Substitutions in a minibinder against a bacterial cellulose binding domain-containing protein

The target is a bacterial cellulose binding domain-containing protein, with this sequence: HMKIELKYKNGRTNVNTDTIYPMFTIVNKGNQKVKLSNIKIRYYYTKEGNASETFWCDYFTKGSSNVIGSFAKLNNDKNNANSYLEISFSDAAGEIGAGESVELSVGFAKNDWSQYNQKNDYSYSSSTTYFSWNKVTLYVSGKLVFGKEP

The starting design is a 72-residue minibinder: MTRVTIEAILPARRDGESYRLRYRFIVDGEPLAVRDETVPAENPPPFLLELYERDGGDSTSARIEVPAEVVR

Backbone model:
Amino acid sequence: HMKIELKYKNGRTNVNTDTIYPMFTIVNKGNQKVKLSNIKIRYYYTKEGNASETFWCDYFTKGSSNVIGSFAKLNNDKNNANSYLEISFSDAAGEIGAGESVELSVGFAKNDWSQYNQKNDYSYSSSTTYFSWNKVTLYVSGKLVFGKEP
Amino acid sequence: MTRVTIEAILPARRDGESYRLRYRFIVDGEPLAVRDETVPAENPPPFLLELYERDGGDSTSARIEVPAEVVR
Repeated sequence: HMKIELKYKNGRTNVNTDTIYPMFTIVNKGNQKVKLSNIKIRYYYTKEGNASETFWCDYFTKGSSNVIGSFAKLNNDKNNANSYLEISFSDAAGEIGAGESVELSVGFAKNDWSQYNQKNDYSYSSSTTYFSWNKVTLYVSGKLVFGKEP
Repeated sequence: MTRVTIEAILPARRDGESYRLRYRFIVDGEPLAVRDETVPAENPPPFLLELYERDGGDSTSARIEVPAEVVR
């Protein structure tokens, strides 16, 4: 029986910022291991302008080289999002065991250094301590298992 | 001599008499946390100058190898 909780904290709370730093804890509360390559996480935000974006991972419990980010647009923006970052994991990341937690710290920015306004982001919270945040979403093998899409 | 990779994350940004740089070290295949630094435009550390010249185009993945002693 699969139970996964996604906790979030904000690595940079400034409303106007050239960089967004979402930080996560993935908690496997179930009794079965879960392959990280089957997990995707989405962070929802509002992108202004046309510049391309760069993703990076500052820290991941199972190795920062195993973390992959991609950017996508939402077709019909509602609830303060027109874009999302999707975080995924390589096969080399391995698994989260039953009762195990892993920590993930990432960042992204527009390649022209232009700013975001974080108050327009569905996934924004000013919390600097981890909490269970249902405005970020987690999927296992394409199935939504935590959070609420915008 | 042991060498490591430095990877530019964004193009460098000139801010008057300084550069705003975003880069990381890759050590034994593992990227370390991204550094976000401002350095003087005059006489910057040589390895950052080399990286900046490669990053002066539109690439966000420029890389150089440097002696390991520059990793701190």

All structures and effects described here are computed predictions, not experimental measurements.

The first candidate carries A33→Y, and the modeled complex suggests that it loosens binding relative to the reference, meaning the best design so far, here the starting one. Binder position 33 lies in a loop against target D58. Tyrosine keeps that contact but finds no new partner for its ring, while binder L10 loses touch with target T54. The extra bulk may shift the binder slightly, and A33 stays.

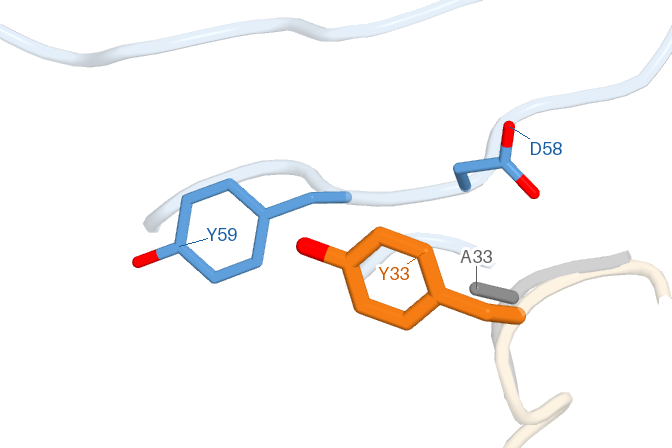
A33→Y beside target D58 and Y59, with the old side chain in gray, the new one in orange and target residues in blue. In every panel, a dashed line is a polar contact in that particular model; the description keeps to bonds found in a majority of the models.

Carrying V34→T and G56→A, the binder is predicted to bind better than the reference. In the binder's loop, V34 rests on target W56 and makes a backbone hydrogen bond to target D58. Threonine, similar in shape but with a hydroxyl, keeps both interactions and adds hydrogen bonds to both residues. Binder position 56 has no lasting target contact before or after. Elsewhere, binder D36 gains a salt bridge to target R12, and binder R22 lets go of target D18 and T19. The hydroxyl is a plausible explanation, though the substitutions are not separated. This candidate becomes the reference.

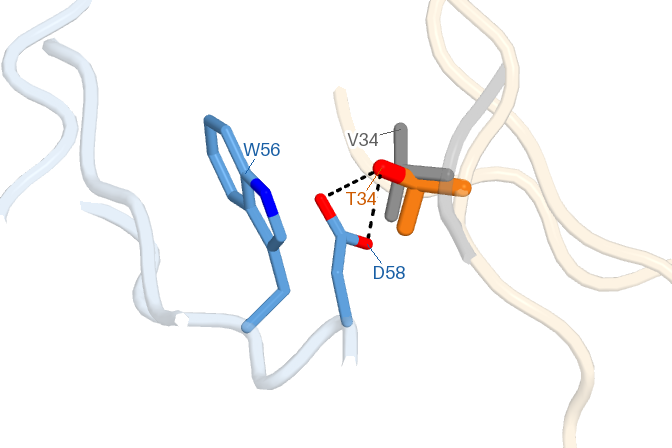
V34→T with target W56 and D58.

Our model suggests that L10→A with T34→I greatly hinders recognition of the target. The candidate cannot be placed reliably, so we can only reason from the old contacts. Binder L10, in another loop, lies against target A109 and W113, and alanine would remove most of that nonpolar surface. Isoleucine at 34 lacks the hydroxyl. Either loss could matter, and neither substitution is kept.

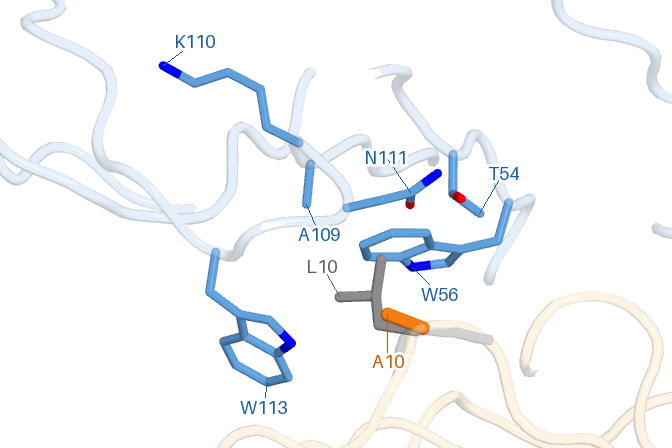
L10→A among target T54, W56, A109, N111 and W113.

Applied to this binder, A33→P is predicted to be about neutral for binding. Proline touches target D58 just as alanine does. The loop seems to accept this compact, rigid residue without profiting from it, so the reference stands.

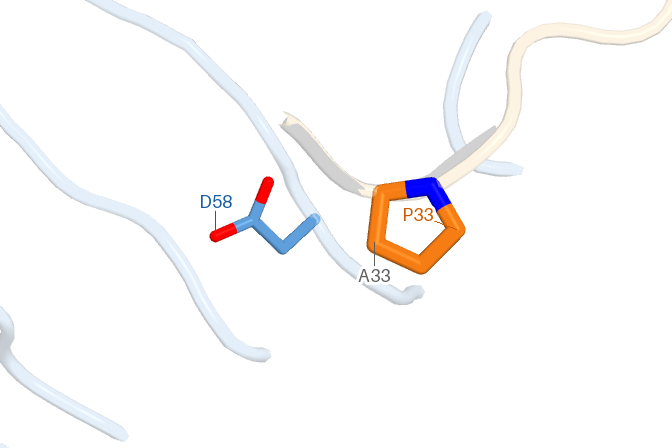
A33→P next to target D58.

Against the reference, P31→L with A33→P leaves predicted binding essentially unchanged. Binder L31 keeps the loop's contact with target S65 and adds a backbone hydrogen bond to target S64, while P33 sits against target D58. Binder L10 gains contact with target W56, but binder D36 loses its salt bridge to target R12. Gains and losses may cancel, and the pair is set aside.

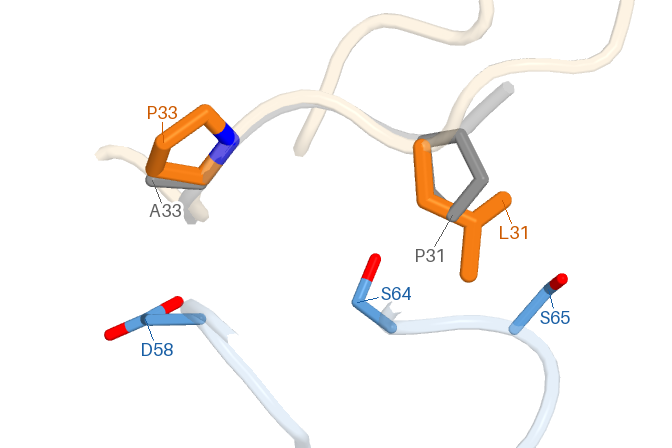
P31→L and A33→P with target D58, S64 and S65.

With P11→V and T34→R, predicted affinity falls far below that of the reference, and no dependable complex emerges. The binder's loop residue P11 normally touches target N111 and hydrogen bonds to target W113 through its backbone. Valine could loosen a loop shape that proline holds, while arginine is probably too long to reproduce threonine's close hydrogen bonds. We cannot divide the blame, and both are discarded.

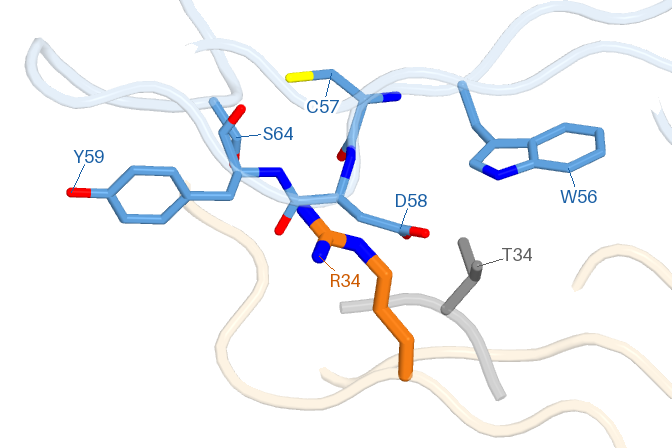
T34→R, with the variant laid onto the earlier design's pose, near target W56, C57, D58, Y59 and S64.

The modeled complex suggests that R20→L with L21→V loosens binding. On the binder's third strand, R20 forms a salt bridge with target D18 and lies against target W113, although it also comes near the like charge of target R12. Leucine keeps only the tryptophan contact. Binder position 21 merely grazes W113 either way, and binder R22 gains contact with it. The lost charge pair is the likeliest cost, though it is not isolated here. The reference is retained.

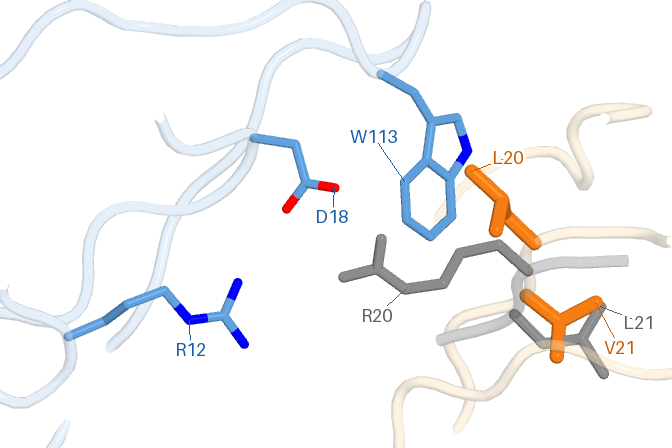
R20→L and L21→V with target R12, D18 and W113.

Carrying R24→Q and T34→S, the binder is expected to bind much like the reference. Serine preserves the hydrogen bonds to target W56 and D58 but, lacking threonine's methyl group, no longer nestles against W56. On the third strand, Q24 turns a glancing contact into a hydrogen bond with the backbone of target C57. Binder E30 gains contacts with target G63 and S64, while binder A33 leaves D58. A small hydroxyl residue thus seems workable at 34, at least in this company, but the candidate is not adopted.

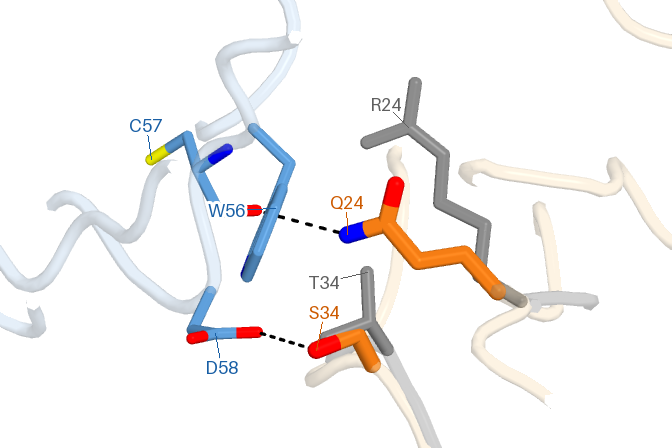
T34→S and R24→Q with target W56, C57 and D58.

Our model suggests that L21→M with T34→L severely hinders recognition. Methionine only brushes target W113, as leucine does. Binder L34 still touches target W56 but loses all of threonine's hydrogen bonds, including the backbone one to target D58. Binder D36 also loses its salt bridge, and new contacts from binder R22 to target D18, T19 and W113 do not make up the difference. Nonpolar contact from a larger residue appears a poor replacement for hydrogen bonding at 34, although the methionine may contribute. Neither substitution is carried forward.

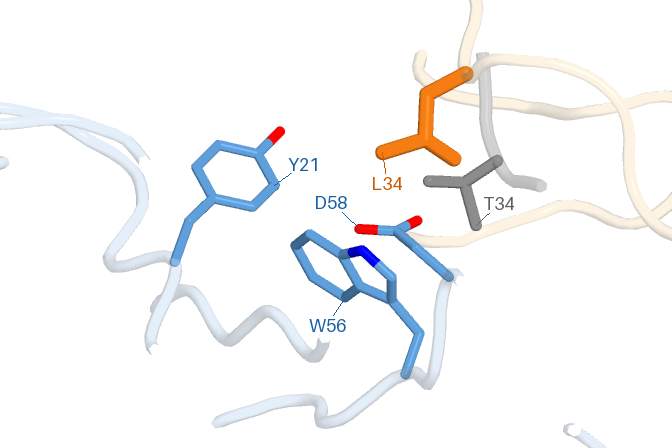
T34→L with target Y21, W56 and D58.

Applied together, L21→F, A33→P and I64→F are predicted to be beneficial for binding. Binder F21 still only skims target W113, P33 keeps the contact with target D58, and position 64, on the binder's fifth strand, has no persistent target contact. Binder L10 gains target W56 as binder P31 loses target S65. These contacts do not explain the improvement; the phenylalanines might act through the binder's own fold. All three enter the new reference.

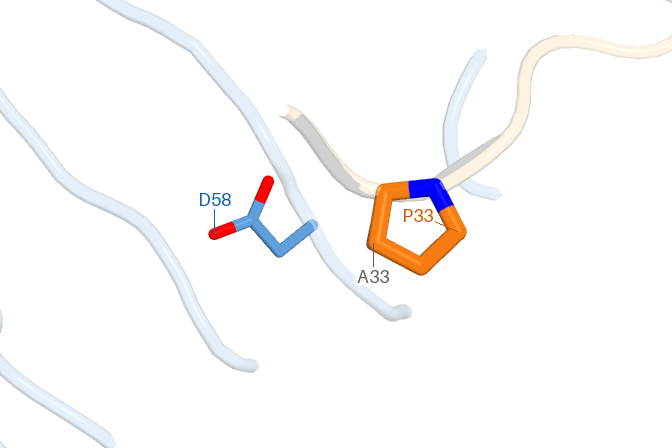
A33→P beside target D58.

Against this reference, D55→S is predicted to make a better binder. Position 55 lies in the binder's helix and has no regular contact with the target as either residue. The only contact change is that binder L10 leaves target W56, which does not account for a gain. Removing a negative charge might affect the fold or longer-range electrostatics, but that is conjecture. S55 joins the reference.

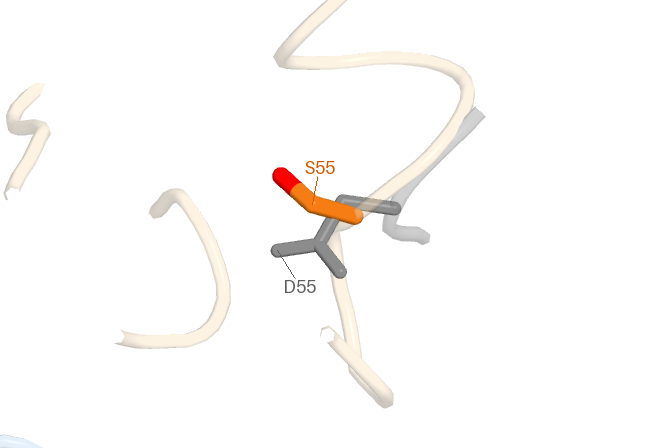
D55→S, with no target residue close enough to be drawn.

Predicted affinity with R20→I shows a large decline from the reference. Isoleucine maintains contact with target W113 but cannot form the salt bridge to target D18. Binder R22 shifts to target D18, T19 and W113, giving up its hydrogen bond and contact with target Y21. Because this substitution stands alone, it shows that position 20 matters in the model. The likely reason is that arginine serves both the aspartate and the tryptophan, leaving R22 free for other work. R20 stays.

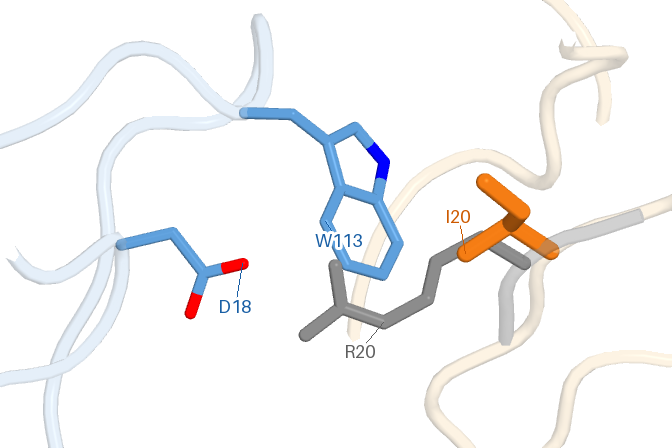
R20→I with target D18 and W113.

The modeled complex suggests that P33→A makes little difference to binding. Alanine touches target D58 as proline does, and no other contact changes. This mirrors the earlier neutral exchange and implies that proline is not what sustains the gain from the triple substitution. The reference keeps P33.

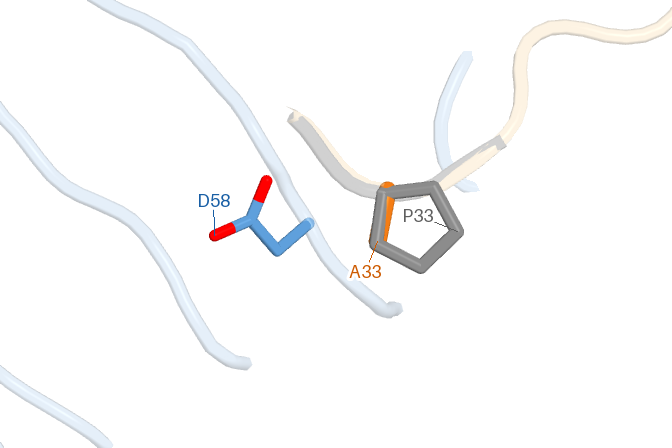
P33→A next to target D58.

Carrying L10→A and F21→L, the binder is predicted to bind far worse than the reference. Binder L10 fits among target T54, A109, N111 and W113, whereas alanine retains only a faint contact with N111. Binder position 21 stays at the fringe of W113. Binder R22 again trades target Y21 for D18, T19 and W113. The emptied space around position 10 is the most evident loss, though this pair alone cannot establish the cause. The candidate is dropped.

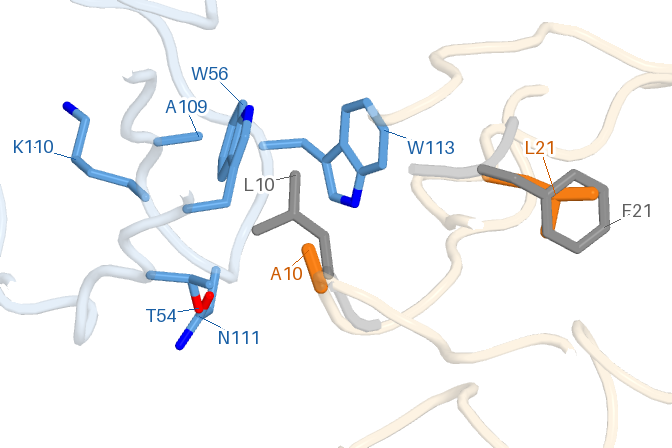
L10→A and F21→L with target T54, W56, A109, N111 and W113.

Our model suggests that I9→G with R13→H strongly hinders recognition, and it finds no trustworthy binding position. In the reference, the binder's loop residue I9 leans on target W56, and R13, on its second strand, lies against target W113. Glycine removes a side chain and adds flexibility, while histidine lacks arginine's reach. Both tryptophan contacts could suffer, but their separate importance is unresolved. The reference is unchanged.

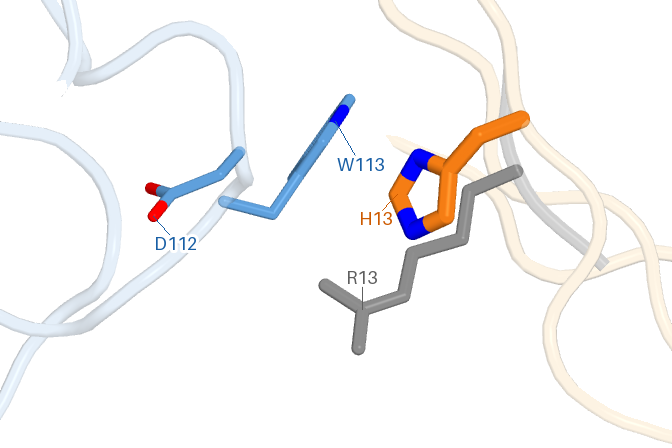
R13→H near target D112 and W113.

Applied to this binder, L10→M is predicted to be roughly neutral. Methionine keeps the contacts with target A109, N111 and W113 and exchanges target T54 for W56. Binder T34 loses its hydrogen bond to W56 and binder R22 loses some contact with target Y21, with little net effect. Set beside the alanine candidates, this suggests that position 10 needs a sizeable nonpolar side chain but allows some variety in shape. L10 remains.

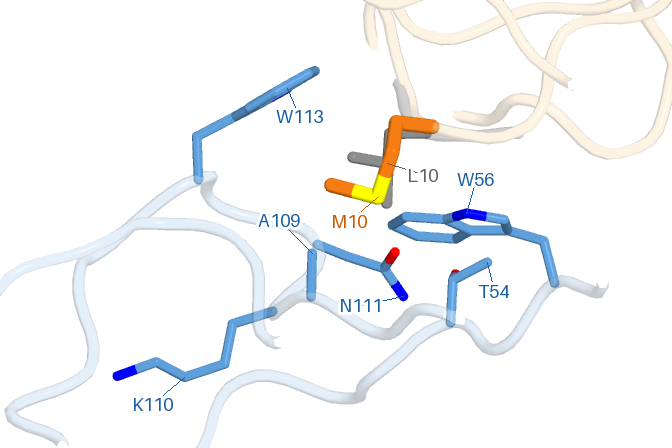
L10→M among target T54, W56, A109, N111 and W113.

Against the reference, R20→V with R22→Y is predicted to leave a much poorer binder, with no well-defined complex. Valine cannot pair with target D18. Binder R22 normally hydrogen bonds to target Y21 and lies against Y21 and W56, and a rigid tyrosine may not reproduce that fit, even though it removes a positive charge near target R12. Since replacing R20 alone is already costly in the model, we cannot tell what Y22 contributes. Both arginines are kept.

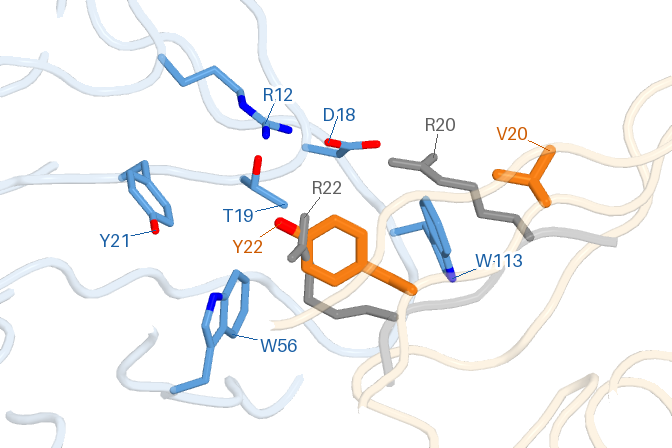
R22→Y and R20→V with target R12, D18, T19, Y21, W56 and W113.

Predicted affinity with F21→L shows no real departure from the reference, which stays in place. Both side chains make only marginal contact with target W113. This result points to L10→A as the main cause of the loss when the two were combined. It also leaves I64→F as a possible source of the triple substitution's gain, although that change is never tested alone.

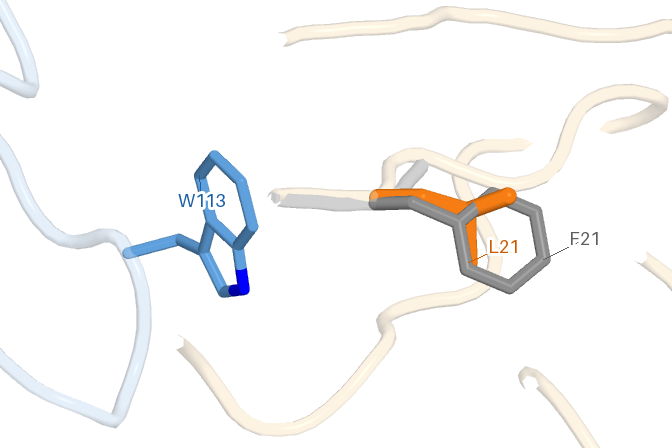
F21→L beside target W113.

The best design overall carries L21→F, A33→P, V34→T, D55→S, G56→A and I64→F. It is predicted to bind far better than the starting design, with a confidently modeled interface, and its sequence is: MTRVTIEAILPARRDGESYRFRYRFIVDGEPLPTRDETVPAENPPPFLLELYERSAGDSTSARFEVPAEVVR

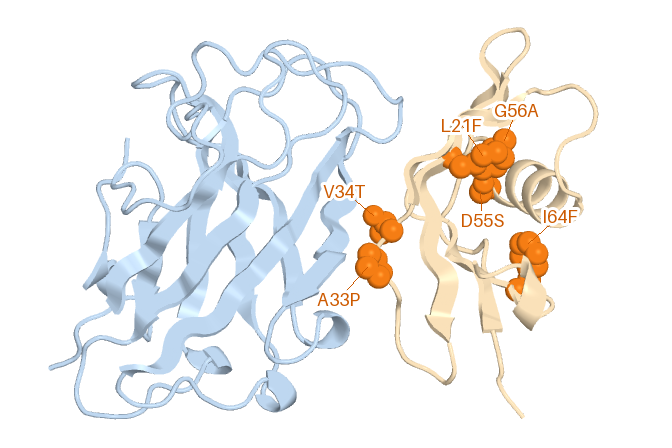
The final complex, with the target in pale blue, the binder in pale orange and the side chains that differ from the start as orange spheres.

The predictions favor a binder that covers the target's two tryptophans, W56 and W113, and makes polar contacts beside them. Binder position 10 needs a substantial nonpolar side chain, leucine or methionine, against target A109, N111 and W113. Position 20 favors arginine, which pairs with target D18 while touching W113. Position 34 favors threonine, with serine apparently tolerated, to hydrogen bond with target W56 and D58. Binder I9, P11, R13 and R22 support these contacts and are prudent to keep, though each is only replaced alongside another substitution. Binder D36 adds a salt bridge to target R12.

The models argue against shrinking position 10, putting nonpolar residues at 20, or placing larger residues without a hydroxyl at 34. Position 33 accepts alanine or proline but fares worse with tyrosine, and position 21 accepts leucine or phenylalanine. Away from the interface they favor serine over aspartate at binder position 55, for reasons the contacts do not reveal.